Antibody Fv substitutions against a Marinoscillum J domain-containing protein

The target is a J domain-containing protein from Marinoscillum, possibly a single domain of it: MNLRAYLIGKKIDPDRLKSNESDLYKSFNIIFSQMHPDSFTAQKLFLINKLRRKYRLEKEPEENAVKQVKKVKPKIVPRLK

The starting Fv, numbered sequentially along each chain: VH: QVQLQQWGAGLLKPSETLSLTCGVYGESVTGSDWSWVRQPPGKRLEWIGEIFNGGSPYYHPSLKSRVTISLDMSKNQFSLNLTSVTAADTAVYFCARDSEQQKGALDPWGQGTLVTVSS VL: DIQMTQSPSFVSASVGDRVTITCRASQGIGNELAWYQQKPGKAPKLVIYAASNLASGVPSRFSGSGSGTEFTLTISSLQPEDFATYYCQHRVDDSSFGQGTKLEIK

None of these binders has been made or assayed, so every structure and binding effect below is a prediction.

1. The first mutant is VH Phe52→Leu/VH Asn53→Asp/VL Gly30→Thr. Phe52 lies against target Lys50, Arg53 and Lys54, while Asn53 grazes target Lys54 and Gly30 grazes target Leu45. Computed binding goes down, so the starting Fv remains the baseline. Asp53 forms salt bridges to target Lys50 and Lys54, and Thr30 rests on target Leu45, but Leu52 keeps only the Lys54 contact and VH Glu100 loses its bridge to Lys50. The new contacts may not make up for losing a broad ring that covers the hydrocarbon stems of these basic side chains.

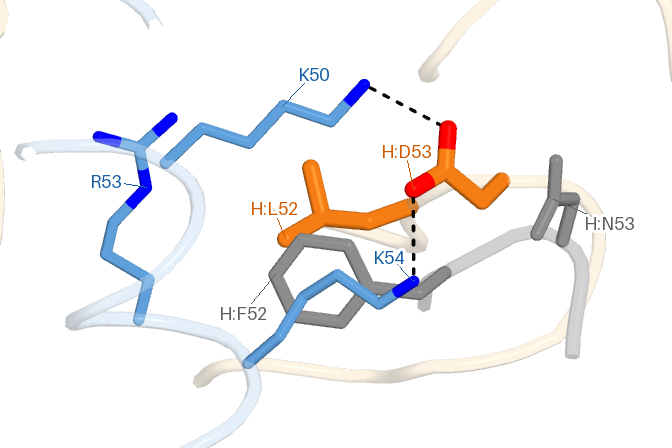
VH Phe52→Leu/VH Asn53→Asp by target Lys50, Arg53 and Lys54, with old side chains gray, new ones orange and target residues blue. Here and below, any dashes link polar atoms that lie close in one sampled model; a bond that most other predictions lack is treated as absent in the text.

2. VH Asn53→Trp/VH Ser56→His changes two CDR-H2 residues that only brush target Lys54. This mutant scores below the baseline and is dropped. The model cannot place it reliably, so there are no new contacts to read. The rings may be too bulky for this edge of the site.

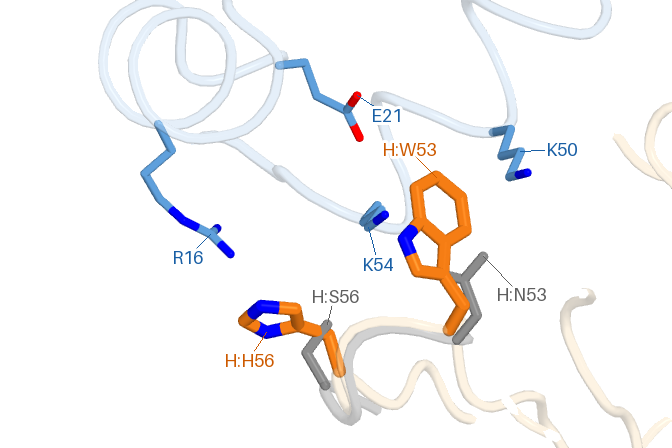
VH Ser56→His/VH Asn53→Trp with target Arg16, Glu21, Lys50 and Lys54.

3. In VH Phe52→Trp/VL Asn31→Phe, the first position covers target Lys50, Arg53 and Lys54, and the second has no consistent contact. The pair is predicted to weaken binding and is not kept. Its binding mode is uncertain. Tryptophan preserves aromatic character but may not fit the same space, though the VL change could also be responsible.

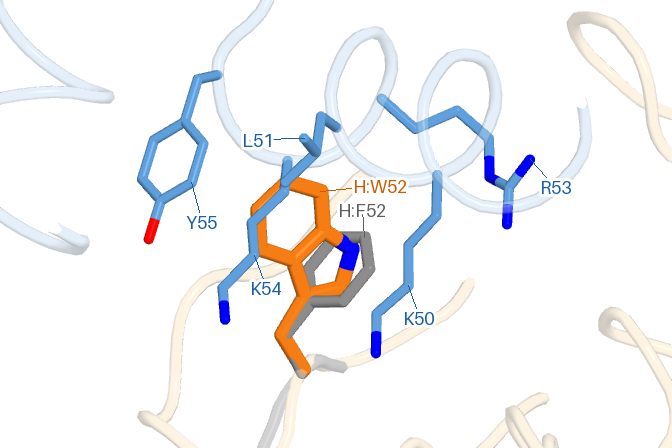
VH Phe52→Trp overlaid on the baseline pose, with target Lys50, Leu51, Arg53, Lys54 and Tyr55.

4. Next is VH Ser56→Gln/VH Lys103→Arg. Ser56 just reaches target Lys54, and Lys103, in CDR-H3, leans on target Phe46. The mutant comes out ahead in the prediction and becomes the baseline. Gln56 now packs against Lys54, and Arg103 keeps the Phe46 contact. VL Val92 gains a backbone hydrogen bond to target Arg53, while VL Glu32 loses its hydrogen bond to target Asn49. Glutamine's longer reach and arginine's flat guanidinium, which suits an aromatic neighbor, are both plausible contributors.

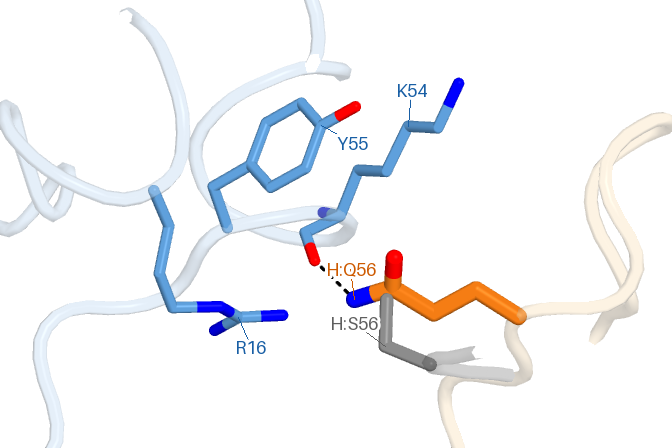
VH Ser56→Gln with target Arg16, Lys54 and Tyr55.

5. VH Phe52→Ile/VL Asn31→Arg replaces the ring over target Lys50, Arg53 and Lys54, along with a CDR-L1 residue that now skims target Leu45. Computed binding goes down sharply, and the baseline stands. No dependable pose emerges. Branched isoleucine probably cannot reproduce the flat face of phenylalanine, and arginine adds positive charge near an already basic surface.

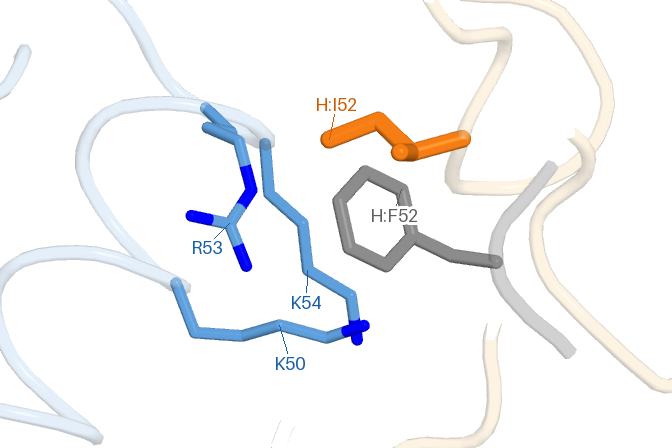
VH Phe52→Ile with target Lys50, Arg53 and Lys54.

6. The mutant VH Tyr58→Glu/VL Gly28→Tyr/VL Glu32→Asn alters both chains. Tyr58 rests on target Arg53, Glu32 lies against target Leu45 and Phe46, and Gly28 makes no lasting contact. It is much less likely to bind, by the model, and is discarded. With no trustworthy pose the cause is open, but glutamate gives up the ring against Arg53 and the shorter asparagine may fall short of the hydrophobic patch.

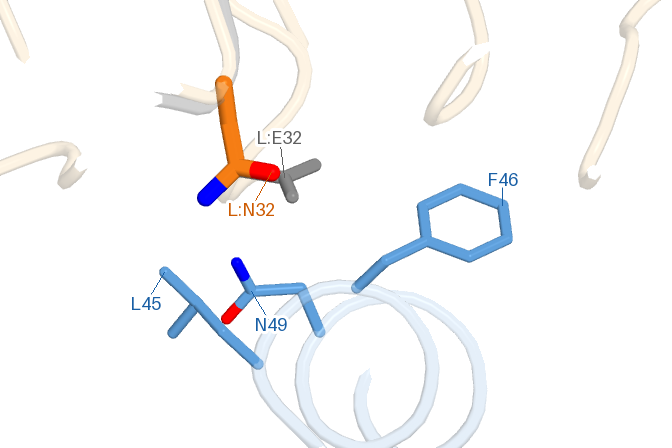
VL Glu32→Asn overlaid on the baseline pose, with target Leu45, Phe46 and Asn49.

7. VH Gly104→Asp/VL Gly28→Arg adds side chains where there were none. Gly104 lightly contacts target Phe46, and Gly28 has no regular partner. The mutant scores about level with the baseline, which is retained. Asp104 bridges to target Lys50 and Arg53, while Arg28 finds no stable contact. The pose shifts, bringing VH Lys64 into a salt bridge with target Glu58, but VL Glu32 leaves target Leu45 and VL Val92 loses its backbone bond to Arg53. The gains and losses appear to cancel.

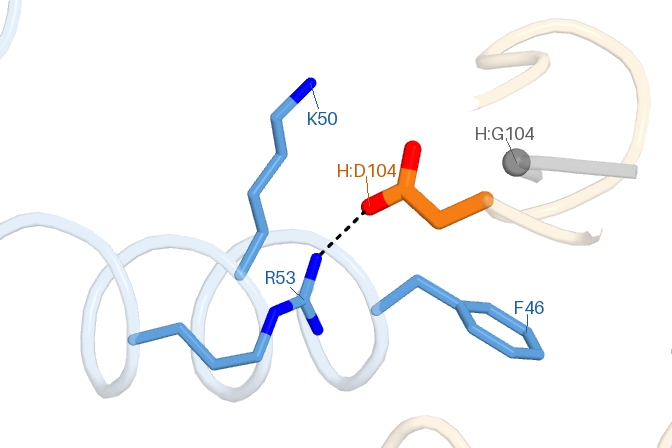
VH Gly104→Asp with target Phe46, Lys50 and Arg53.

8. VH Glu100→Ala/VH Gly104→Met/VL Arg91→Met edits both CDR3 loops. Glu100 packs against target Phe46, which Gly104 grazes. Arg91 makes a backbone hydrogen bond to target Arg53, despite the closeness of their like charges. The mutant scores far below the baseline and is set aside, with no clear docking arrangement. Any relief of repulsion may be outweighed by lost packing at VH 100 or crowding at VH 104.

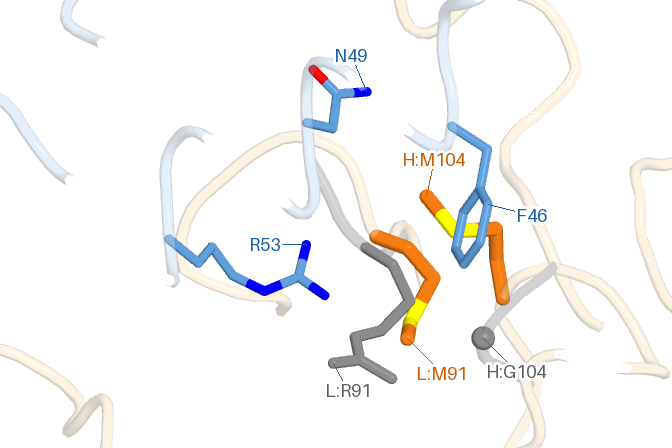
VL Arg91→Met/VH Gly104→Met overlaid on the baseline pose, with target Phe46, Asn49 and Arg53.

9. VH Phe52→Leu/VH Arg103→Lys changes the ring over target Lys50, Arg53 and Lys54 and restores the original residue beside target Phe46. It falls well behind in the prediction and is not adopted. The model finds no convincing pose. Lysine at VH 103 was compatible with docking in the starting Fv, so suspicion falls more on Leu52, although the reversion may also cost something.

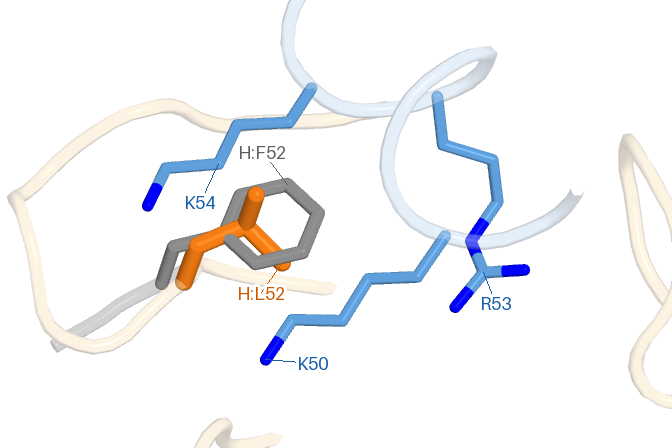
VH Phe52→Leu overlaid on the baseline pose, with target Lys50, Arg53 and Lys54.

10. With VH Asp33→Thr/VH Glu50→Arg/VH Phe52→Leu, neighboring side chains change together. Asp33, in CDR-H1, forms a salt bridge with target Lys50, Glu50 forms one with target Arg53, and Phe52 packs on both partners and target Lys54. The set is predicted to weaken binding greatly, leaving the baseline unchanged. Its placement is unresolved, but removing both acids and putting an arginine opposite Arg53 would be expected to turn attraction into repulsion.

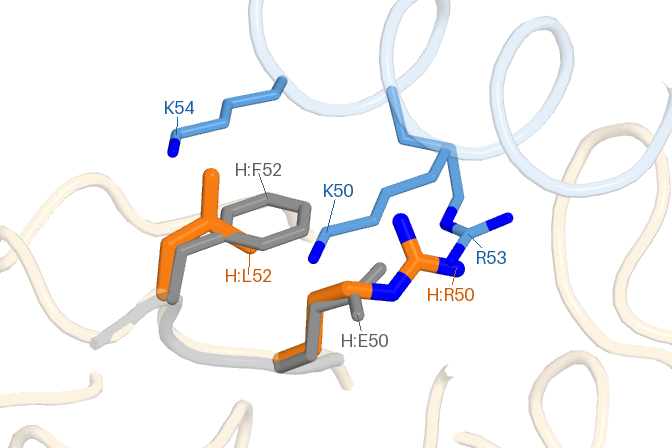
VH Phe52→Leu/VH Glu50→Arg overlaid on the baseline pose, with target Lys50, Arg53 and Lys54.

11. VH Asp33→Trp/VH Phe52→Asp/VL Glu32→Ile replaces the acid paired with target Lys50, the ring over target Lys50, Arg53 and Lys54, and the residue against target Leu45 and Phe46. Computed binding drops steeply, and none of the substitutions is kept. The model settles on no pose. VH still has an acid and an aromatic here, but in exchanged positions, which suggests that placement matters as well as composition.

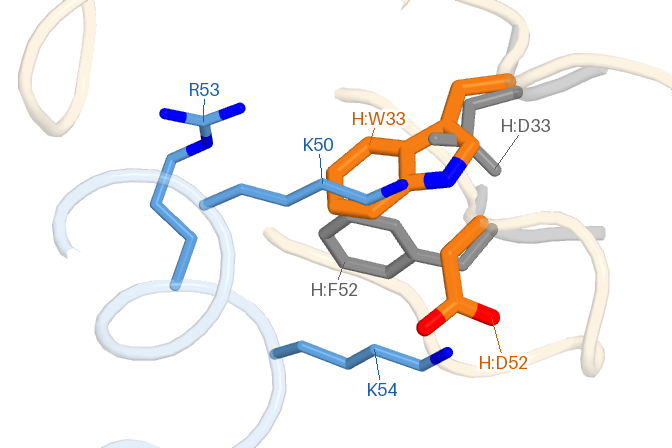
VH Asp33→Trp/VH Phe52→Asp overlaid on the baseline pose, with target Lys50, Arg53 and Lys54.

12. In VH Asp33→Ala/VH Tyr58→Gly/VL Val92→Ile, Asp33 is the charge partner of target Lys50, Tyr58 packs on target Arg53, and Val92 holds Arg53 through a backbone hydrogen bond. The mutant scores far below the baseline and is abandoned. It cannot be docked with confidence. Isoleucine could in principle keep a backbone bond, so the two VH truncations are the likelier cause.

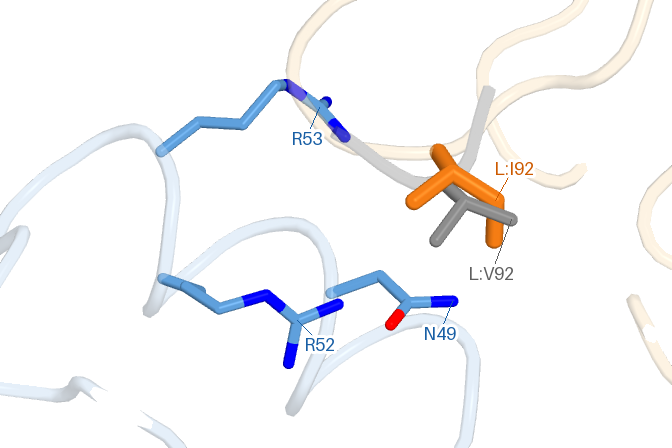
VL Val92→Ile overlaid on the baseline pose, with target Asn49, Arg52 and Arg53.

13. VH Asp33→Leu/VL Gly28→Leu/VL Ile29→Leu puts leucine throughout. Asp33 bridges to target Lys50, Gly28 has no persistent contact, and Ile29 brushes target Leu45. By the model, this mutant is far less likely to bind, and the baseline holds. No reliable complex is predicted. Leucine resembles aspartate in shape but lacks its charge, which points to the lost salt bridge, though the VL changes could also distort CDR-L1.

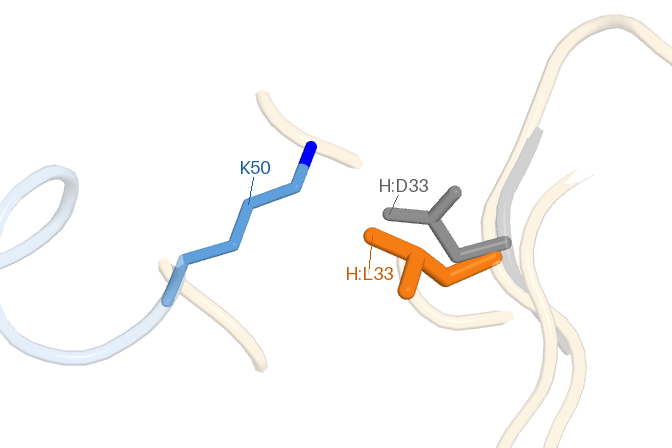
VH Asp33→Leu with target Lys50.

14. VH Asp33→Trp/VH Phe52→Gln/VH Gly104→Leu affects each VH CDR. Asp33 pairs with target Lys50, Phe52 covers target Lys50, Arg53 and Lys54, and Gly104 skims target Phe46. The mutant comes out far behind in the prediction and goes no further. Its pose is undetermined. Losing both the acid and the ring around Lys50 could be enough, whatever the added bulk at VH 104 does.

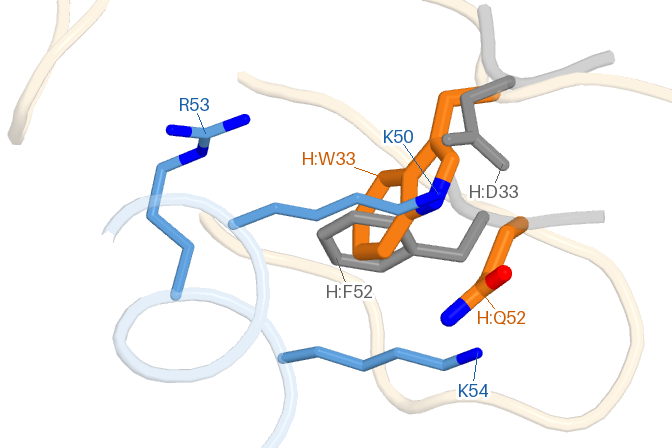
VH Phe52→Gln/VH Asp33→Trp overlaid on the baseline pose, with target Lys50, Arg53 and Lys54.

15. VH Tyr58→Lys/VL Arg91→Phe changes two neighbors of target Arg53, the tyrosine that packs on it and the arginine that makes a backbone bond to it. Computed binding goes down a long way, so the baseline stays. There is no credible pose to inspect. The pair removes one positive charge near Arg53 but introduces another, probably at the expense of useful ring packing.

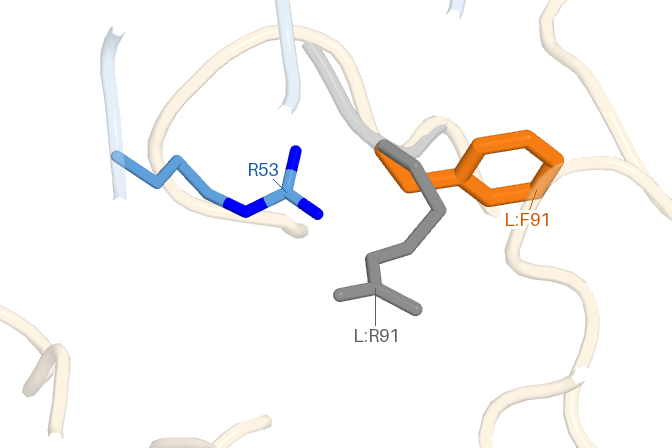
VL Arg91→Phe overlaid on the baseline pose, with target Arg53.

16. VH Pro57→Thr/VH Tyr58→Trp changes adjacent CDR-H2 residues. Pro57 makes no consistent contact, and Tyr58 lies on target Arg53. The pair is predicted to strengthen binding and becomes the baseline. Trp58 packs on both Arg53 and target Arg56, while Thr57 grazes Arg53. VH Glu50 also gains packing against Arg53, and VH Gln56 reaches target Tyr55. The larger indole plausibly gives the arginines more aromatic surface, though replacing proline may also let the loop settle differently.

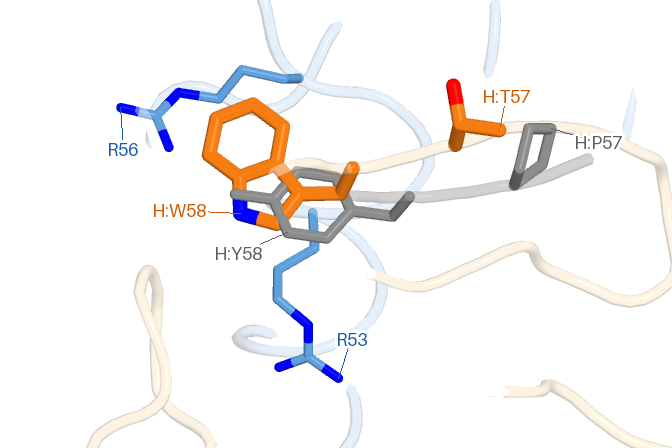
VH Tyr58→Trp/VH Pro57→Thr with target Arg53 and Arg56.

17. In VH Arg103→His/VH Gly104→Ser/VL Asn31→Lys, Arg103 rests on target Phe46, Gly104 brushes it, and Asn31 currently has no steady partner. This mutant scores above the baseline and replaces it. His103 keeps the Phe46 contact, Ser104 lightly touches target Phe46, Lys50 and Arg53, and VL Val92 gains packing on target Asn49. Lys31 makes no stable contact. A mostly neutral ring may suit Phe46 in these basic surroundings, and serine may fill a small gap, but their contributions cannot be separated.

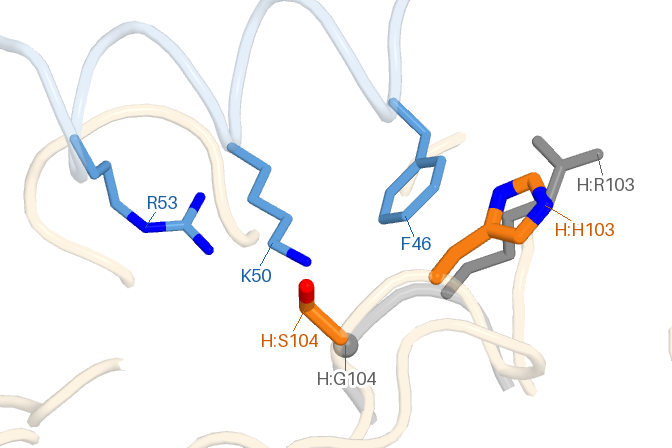
VH Gly104→Ser/VH Arg103→His with target Phe46, Lys50 and Arg53.

18. VH Asn53→Ile/VH Trp58→Asp/VL Glu32→Met replaces a residue grazing target Lys54, the ring on target Arg53 and Arg56, and the residue against target Leu45 and Phe46. It is much less likely to bind, by the model, and is not carried forward. No firm pose results. As in mutant 6, an acid may be a poor substitute for the VH 58 ring, but both mutants also change VL Glu32.

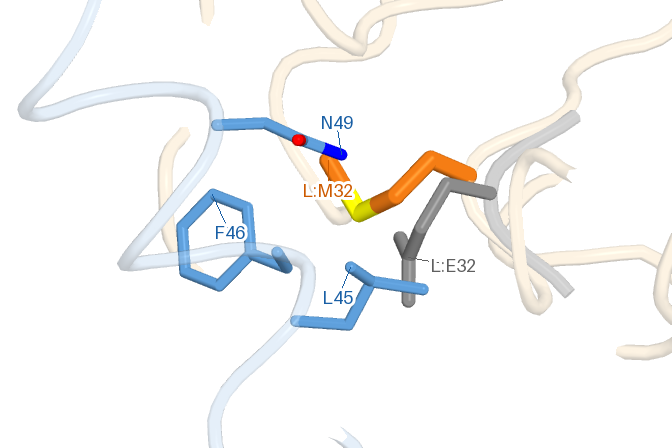
VL Glu32→Met overlaid on the baseline pose, with target Leu45, Phe46 and Asn49.

The best design is mutant 17, which differs from the start by VH Ser56→Gln/VH Pro57→Thr/VH Tyr58→Trp/VH Lys103→His/VH Gly104→Ser/VL Asn31→Lys. It scores far above the starting Fv in the prediction, with a moderately confident interface: VH: QVQLQQWGAGLLKPSETLSLTCGVYGESVTGSDWSWVRQPPGKRLEWIGEIFNGGQTWYHPSLKSRVTISLDMSKNQFSLNLTSVTAADTAVYFCARDSEQQHSALDPWGQGTLVTVSS VL: DIQMTQSPSFVSASVGDRVTITCRASQGIGKELAWYQQKPGKAPKLVIYAASNLASGVPSRFSGSGSGTEFTLTISSLQPEDFATYYCQHRVDDSSFGQGTKLEIK

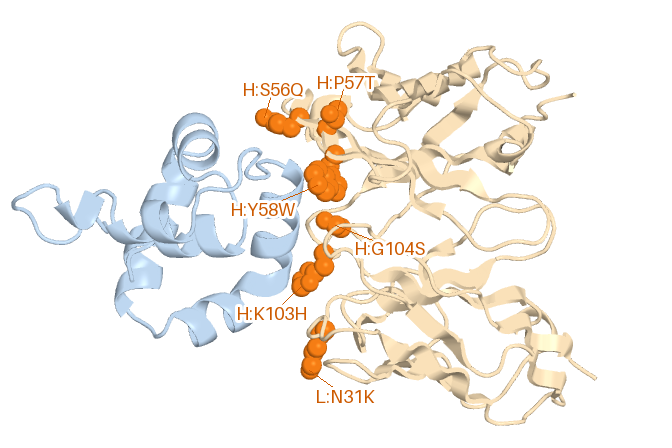
The whole final complex, with the target pale blue, the binder pale orange and side chains that differ from the start as orange spheres.

Against this target's basic helix and the loop after it, the predictions favor well-placed acids combined with aromatic packing. VH Asp33 and Glu100 pair with target Lys50, VH Glu50 with target Arg53, and VL Asp93 with target Arg52 and Arg56. The favored rings are phenylalanine at VH 52, over target Lys50, Arg53 and Lys54, and tryptophan at VH 58, against target Arg53 and Arg56.

Around that core, the predictions favor glutamine at VH 56 to reach target Lys54 and Tyr55, histidine at VH 103 against target Phe46, and a small serine at VH 104. VL Glu32 covers target Leu45 and Phe46, while VL Arg91 and Val92 make backbone hydrogen bonds to target Arg53.

Avoid removing VH Asp33, reversing the charge at VH 50, replacing VH Phe52 even with tryptophan, or giving up the ring at VH 58. Mutants that change VL Glu32 or Arg91 also fare badly, and extra salt bridges bring no predicted gain where existing contacts are lost. Every mutant carries several substitutions, so these preferences are inferred from combinations.